# Minibinder variants against Immunity protein 8

The target is Immunity protein 8 from Aggregatibacter.

Target sequence: MKGKLKLIMDSNGEIDLENYSPKSDFFCMNILLGIGLNDDNKIDYFELRICSIKWIELNEEYPIILRNTLIVKKYNYKELLKTLENYICKCEGSSWEDISLKLSRYFSWEFENYLEI

Starting binder sequence: GKEEEKEEKKKKLIEQIELLQEMIKQRSEFVDELIEALSKVDDKNSEEYKVLVSQIKLSLKQIKTLIKGIIKAIKAILQ

Predicted structure:
């Protein structure tokens, strides 16, 4: 079984990702990812921070261990989408639990903290 | 032509709205489950209570985002 990206949106619903044209190479945004299996309508939610190199250089404290962050040189929606789809479809497993654990290596999974209750 | 491209784009927007509606339904059902679980926790200072409240807030934010996606798709169809 393989992961399938079913939704990609700005987490705040403000930015239209496909038509977004940032004014500079200084940007950082959170995106919502809906991920599930082919031929299944159930979707789990993940979040990923997209940051430019320039934004990180000026806004983070060093040394840093980054979590749930995709670093880009410039904003390019088609390259972003391709990168995410390629990784997600390589997340293979015998169950959705196996696949979601692999996804959560790089994406913040909605159930990450729920299981600790 | 342009008329075919416009109709194809409209069809994709409608499919996106239907997907978003299903996602909102599933997320709303999850919120109902979280609220029921929260009602069973006696100690409001417990870690369990805090985690449930945090997850309800996150899920409601996600629903808000999905609704904004529907509104944007509807606006795009009406252009």

Every structure and outcome here is a computed prediction, and none comes from a measurement.

## Helix 2 near target Y45 and the N12–D16 loop

What does K72M do to the starting design? Binder K72, on helix 2, hydrogen-bonds to the backbone of target G13 and E14.

The modelled interaction gets much stronger, and this variant becomes the baseline, the design on which the next round builds. M72 lies against target G13, I15 and D16, while binder L58 gains contact with target E110. A flexible, nonpolar side chain probably suits the surface around I15 better than a charged one.

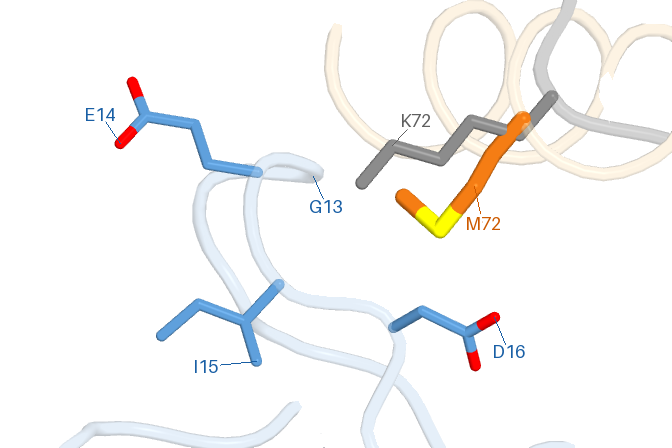
Binder mutation K72M, with the old side chain in gray, the new one in orange and target G13, E14, I15 and D16 in blue. These views use one predicted model apiece and draw its polar contacts as dashes; some don't hold up in repeat predictions, and the text doesn't count them.

How does L66V fare? Binder L66 rests against the aromatic side chain of target Y45.

The variant underperforms in silico, so leucine stays. V66 still reaches Y45, and helix 1 even gains contacts with target I43 and Y45, so the contacts do not explain the result. Valine's shorter reach and poorer fit to a helix may contribute.

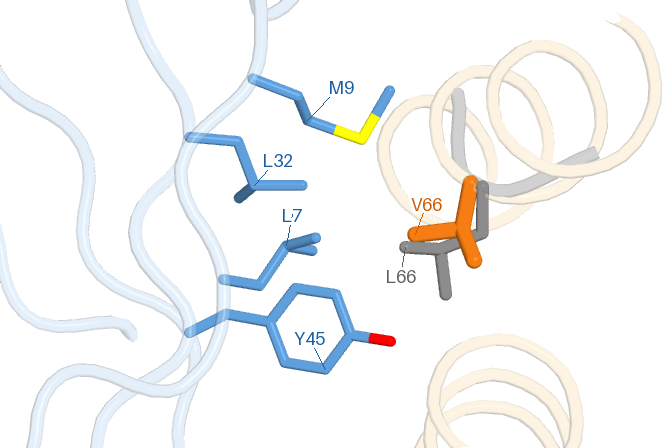
Binder mutation L66V beside target L7, M9, L32 and Y45.

What follows from K68Y? Binder K68 hydrogen-bonds to the backbone of target N12, touches G13 and forms a salt bridge with E14.

The mutation is expected to reduce affinity and is set aside. Y68 keeps only the G13 contact, although binder V51 and T65 pick up target I117 and L32, respectively. The cost could come from the missing polar bonds or from fitting a bulky ring against the loop, and this round alone cannot separate the two.

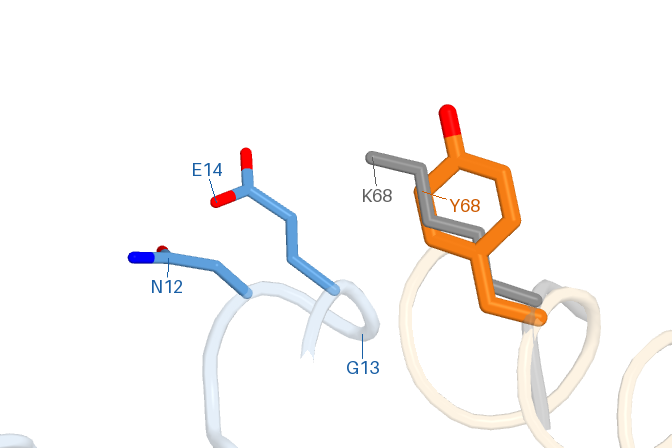
Binder mutation K68Y with target N12, G13 and E14.

## Both helices around target N41–Y45 and E110–I117

On helix 1, what is the effect of Q26H? Binder Q26 makes a hydrogen bond to the backbone of target N41.

The predicted effect is negative, and the baseline keeps glutamine. H26 has no lasting contact with the target. Its ring may be less able than a flexible amide to reach that backbone, at least in this version of the binder.

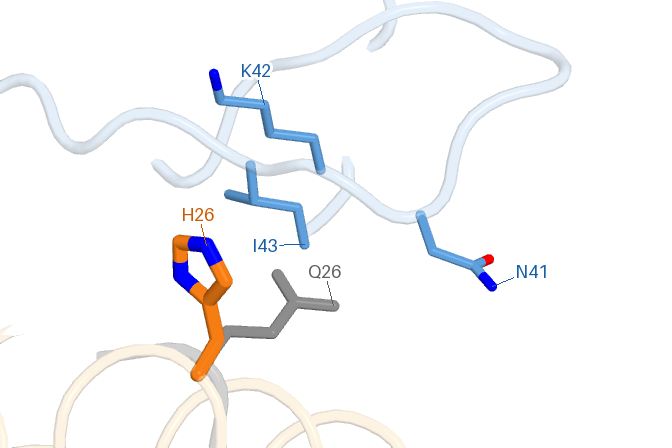
Binder mutation Q26H near target N41, K42 and I43.

What happens with R27M+V51H? Binder R27 lies against target Y45 and forms a salt bridge with E110. In the current model, binder V51 on helix 2 touches target Y114 and L115.

The pair is predicted to bind far worse and is dropped. The binder can no longer be placed reliably on the target, so there are no new contacts to interpret. Losing the salt bridge or putting a polar ring on a hydrophobic patch could each be responsible.

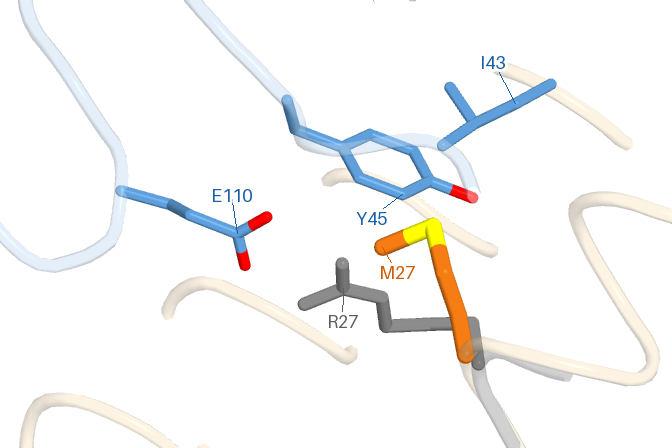
Binder mutation R27M, with the variant overlaid on the earlier design's pose, beside target I43, Y45 and E110.

How does the interface respond to M23F? Binder M23, on helix 1, sits among target L7, I43 and Y45.

This variant outperforms the baseline in silico, and M23F is carried forward with K72M. F23 contacts L7 and I43 but not Y45. Elsewhere, binder V51 gains target I117 and binder T65 gains target L32, while binder L20 and L66 ease away from target L7 and Y45, respectively. The rigid ring plausibly fills the hydrophobic patch better, though the wider adjustments may also matter.

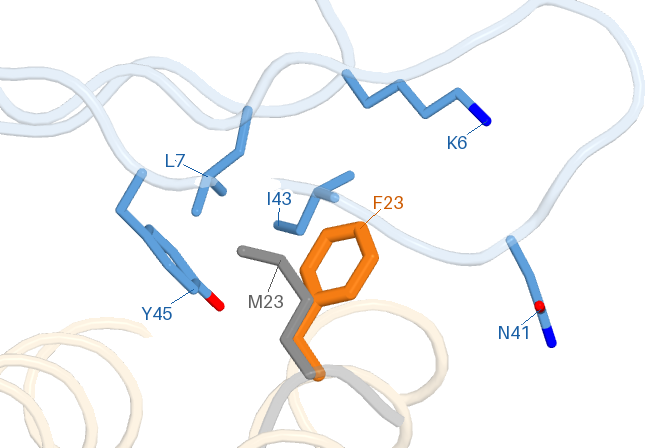
Binder mutation M23F among target K6, L7, N41, I43 and Y45.

What comes of adding a carbon with V51I? Binder V51 now rests on target Y114 and I117.

Predicted affinity is essentially unchanged, so valine stays. I51 touches the same residues, which suggests that valine already supplies the useful hydrophobic contact here.

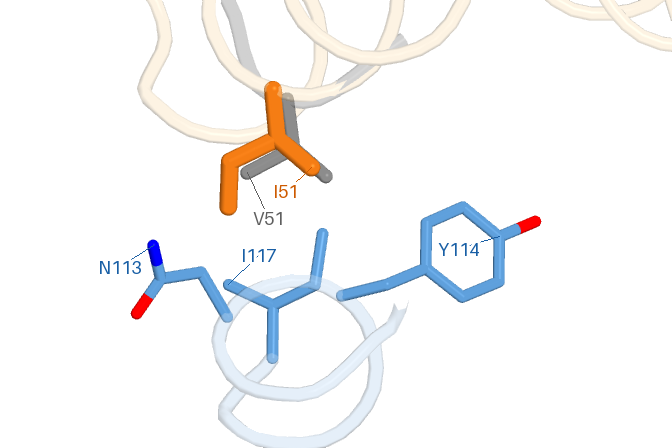
Binder mutation V51I next to target N113, Y114 and I117.

How does L20R+L58Y compare with the baseline? Binder L20, on helix 1, only grazes target L7 and M9, while binder L58, on helix 2, leans on target E110.

The modelled interaction gets much weaker, and neither mutation is kept. The binder adopts a different pose, in which R20 hydrogen-bonds to the backbone of target I43, touches Y45 and F111 and forms a salt bridge with E110. Binder Y58 hydrogen-bonds to target S108 and E112 and lies against E112 and Y114. These contacts look attractive, but they belong to a rearranged interface. One or both larger side chains may be incompatible with the earlier arrangement.

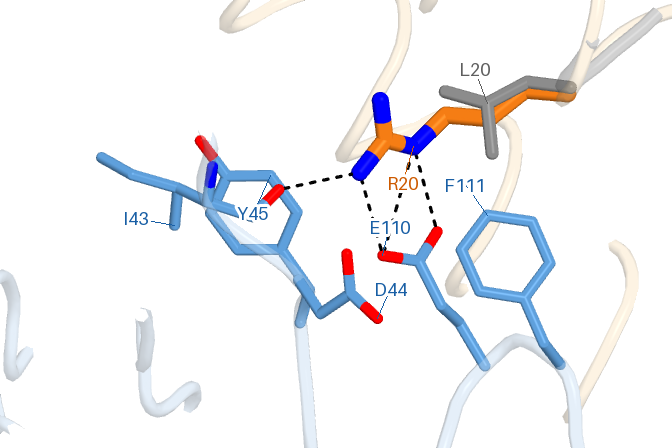
Binder mutation L20R, with the old binder overlaid on the variant's pose, beside target I43, D44, Y45, E110 and F111.

## The target's strands and their flanking loops

What does G69K do? Binder G69, on helix 2, has no side chain and makes only marginal contact with target M9.

The variant is predicted to bind worse, so glycine remains. K69 does reach M9, as does binder L66, but binder T65 loses target L32. A long, charged side chain may sit poorly against nonpolar M9 and shift the neighbouring part of the helix.

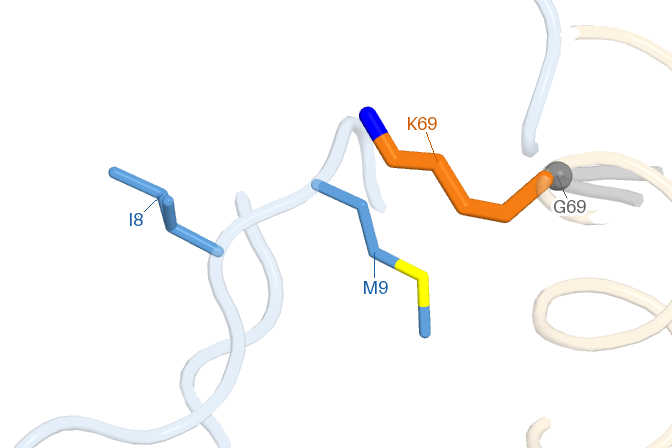
Binder mutation G69K facing target I8 and M9.

What is the effect of R27I on its own? Binder R27 still contacts target Y45 and pairs its positive charge with target E110.

The predicted effect is strongly negative, and arginine is retained. The model finds no dependable binding arrangement. Isoleucine offers hydrophobic surface but has neither the reach nor the charge of arginine, which suggests that one or both are needed here.

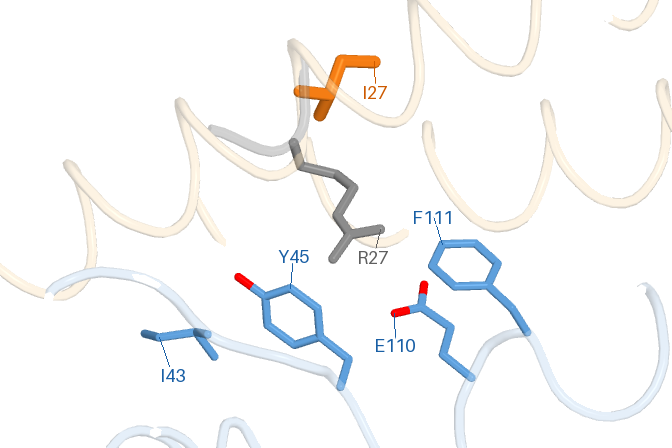
Binder mutation R27I with target I43, Y45, E110 and F111.

How does R27P fare? It replaces the same binder arginine, which spans target Y45 and E110.

It underperforms in silico by a wide margin and is discarded. Again the binder's placement is uncertain. Proline may distort helix 1, but the variants with methionine or isoleucine here behave similarly, so the loss of arginine is the simplest shared explanation.

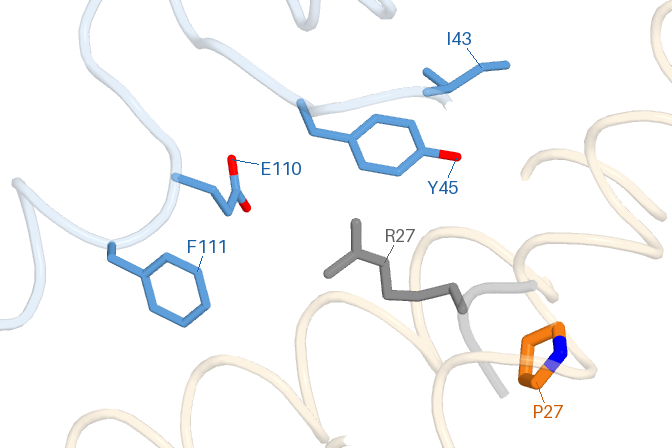
Binder mutation R27P with target I43, Y45, E110 and F111.

What happens with K68L? Binder K68 meets the target loop through a backbone hydrogen bond at N12, contact with G13 and a salt bridge with E14.

The predicted effect is neutral, and the baseline keeps lysine. L68 touches only G13, just as tyrosine does. The polar bonds therefore seem dispensable, and the K68Y result more likely reflects the ring's size or shape, although the two rounds use different baselines.

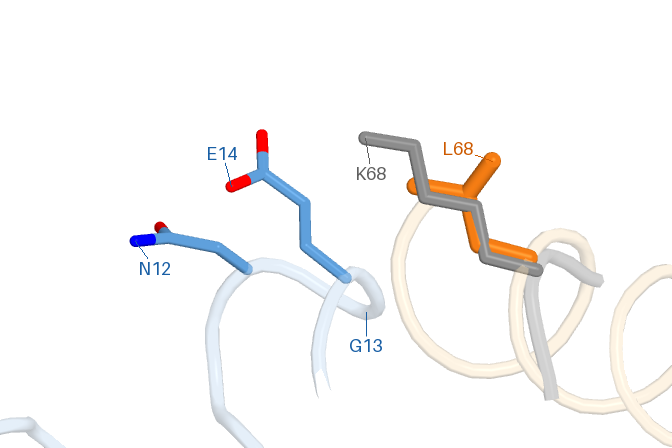
Binder mutation K68L beside target N12, G13 and E14.

What does an aromatic ring do in Q55F? Binder Q55, on helix 2, hydrogen-bonds to the backbone of target E110 and sits against F111 and Y114.

The variant performs on a par with the baseline in silico and is not adopted. F55 keeps the contacts with F111 and Y114 but cannot make the hydrogen bond. Aromatic packing may roughly repay that loss.

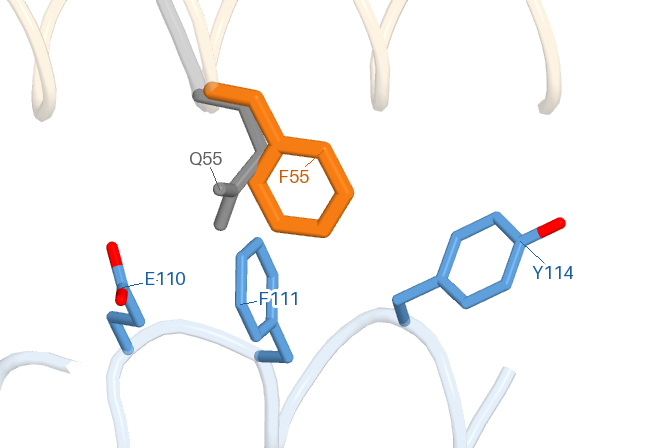
Binder mutation Q55F near target E110, F111 and Y114.

How does K12N+Q26H affect the design? On helix 1, binder K12 just brushes target E18, and binder Q26 hydrogen-bonds to the backbone of target N41.

The pair is predicted to bind about as well as the baseline, which stays as it is. The binder's new N12 makes no persistent contact, and its H26 only skims target N41. Q26H alone has a negative predicted effect in the earlier round, so either K12N or the presence of F23 may offset it. The contacts do not settle which.

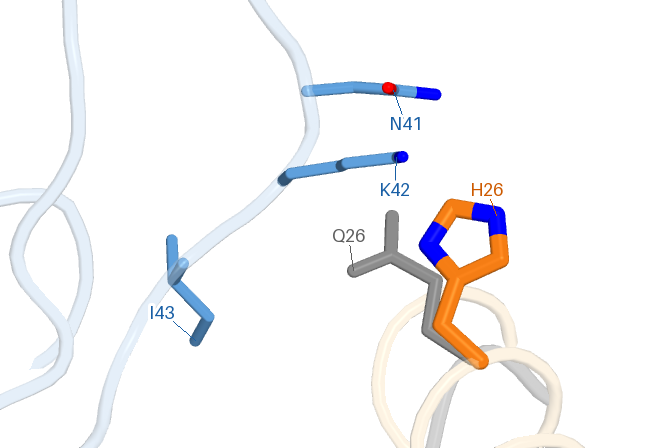
Binder mutation Q26H alongside target N41, K42 and I43.

## Helix 2 from target L32 and Y45 to the C-terminal end

What results from E48F+Q62Y? On helix 2, binder E48 is at the edge of contact with target I117, and binder Q62 rests against target Y45.

Together the mutations are expected to enhance affinity, and both join the baseline. F48 settles against I117, while Y62 keeps Y45 and also reaches target L32 and E110. Tyrosine may suit this mixed surface because its ring can cover nonpolar side chains while its hydroxyl tolerates polar neighbours. This round alone cannot divide the credit.

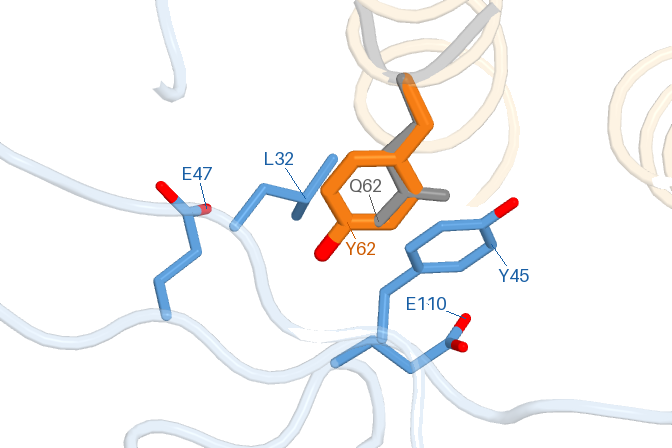
Binder mutation Q62Y among target L32, Y45, E47 and E110.

What does a much larger side chain do in V51W? Binder V51 touches target Y114 and I117.

The modelled interaction holds about steady, and valine is retained. W51 keeps Y114 but loses I117, while the binder's E47 gains contact with target L115. This end of the interface appears to accommodate extra bulk without benefiting from it.

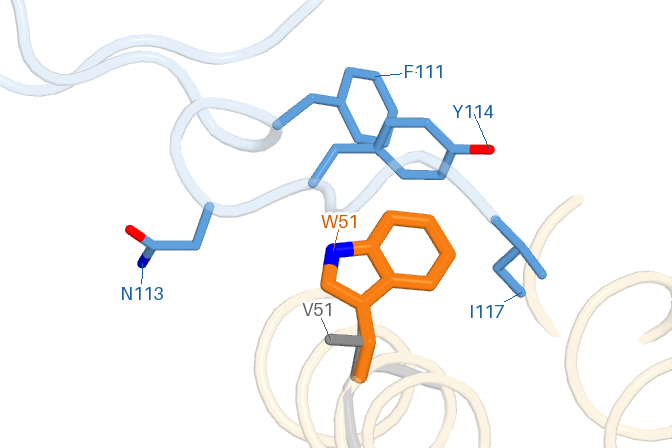
Binder mutation V51W beside target F111, N113, Y114 and I117.

How does F48D compare? Binder F48 lies against target I117.

No real change in affinity is expected, and F48 stays in the baseline. D48 makes no consistent contact with the target, so the ring's contact with I117 seems to add little. By inference, Q62Y probably accounts for most of the predicted gain from E48F+Q62Y.

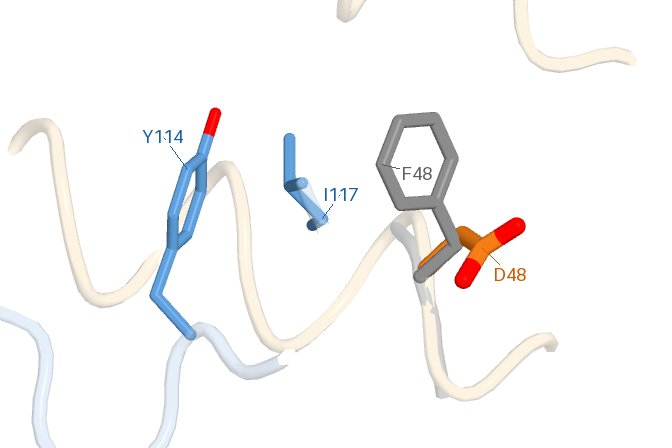
Binder mutation F48D near target Y114 and I117.

What is the effect of V51L+L66A? Binder V51 contacts target Y114 and I117, while binder L66 now sits only loosely against target L7, M9 and Y45.

The pair underperforms in silico and is not kept. L51 touches target N113 and Y114, and A66 has just a faint contact with target Y45. Helix 1 also changes partners: binder L19 and L20 gain target K6 and L7, respectively, and binder F23 trades target L7 for Y45. Binder Q26 loses its hydrogen bond to target N41, and binder R27 loses contact with target Y45. Since position 51 tolerates isoleucine and tryptophan, whereas L66V alone is unfavorable, L66A is the likelier cause, though it is not tested separately.

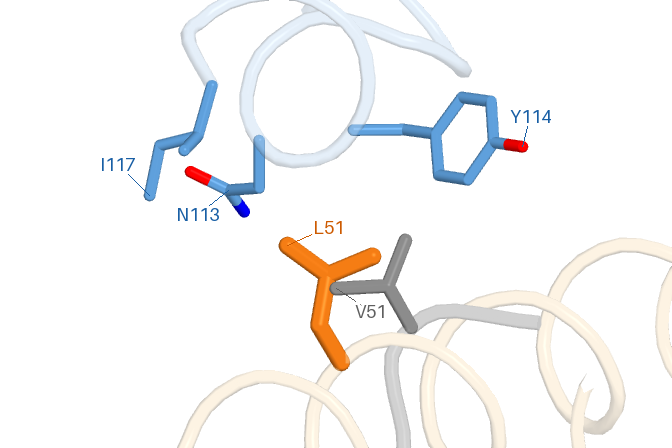
Binder mutation V51L with target N113, Y114 and I117.

## The interface as a whole

The best design in the series carries M23F+E48F+Q62Y+K72M. It is predicted to bind far better than the start, and its interface is modelled with confidence.

Its sequence: GKEEEKEEKKKKLIEQIELLQEFIKQRSEFVDELIEALSKVDDKNSEFYKVLVSQIKLSLKYIKTLIKGIIMAIKAILQ

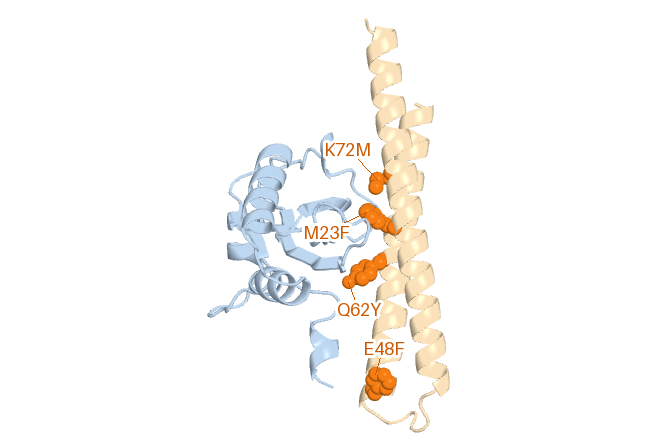
The whole final complex, with the target in pale blue, the binder in pale orange and the side chains that differ from the start as orange spheres.

On binder helix 1, the predictions favor arginine at position 27, where it can lie against target Y45 and form a salt bridge with E110. They also favor phenylalanine at position 23, against target L7 and I43. Glutamine is the safer choice at position 26 for reaching the backbone of target N41, though its importance seems to depend on the rest of the binder.

On helix 2, they favor methionine over lysine at position 72, along target E14–D16, and probably tyrosine at position 62, across target L32, Y45 and E110. Leucine at 66 and glycine at 69 are worth keeping despite their light contacts. Binder F30 against target F111, binder K61 paired with target E47, and binder T65 against target M9, S11 and L32 also belong to the modelled interface, but no round varies them.

Other binder positions allow some freedom. Predicted affinity changes little with aspartate at 48, isoleucine or tryptophan at 51, phenylalanine at 55 or leucine at 68.

The predictions argue most strongly against replacing binder R27 or introducing L20R+L58Y. They also disfavor shortening L66, placing tyrosine at 68 and putting lysine at 69.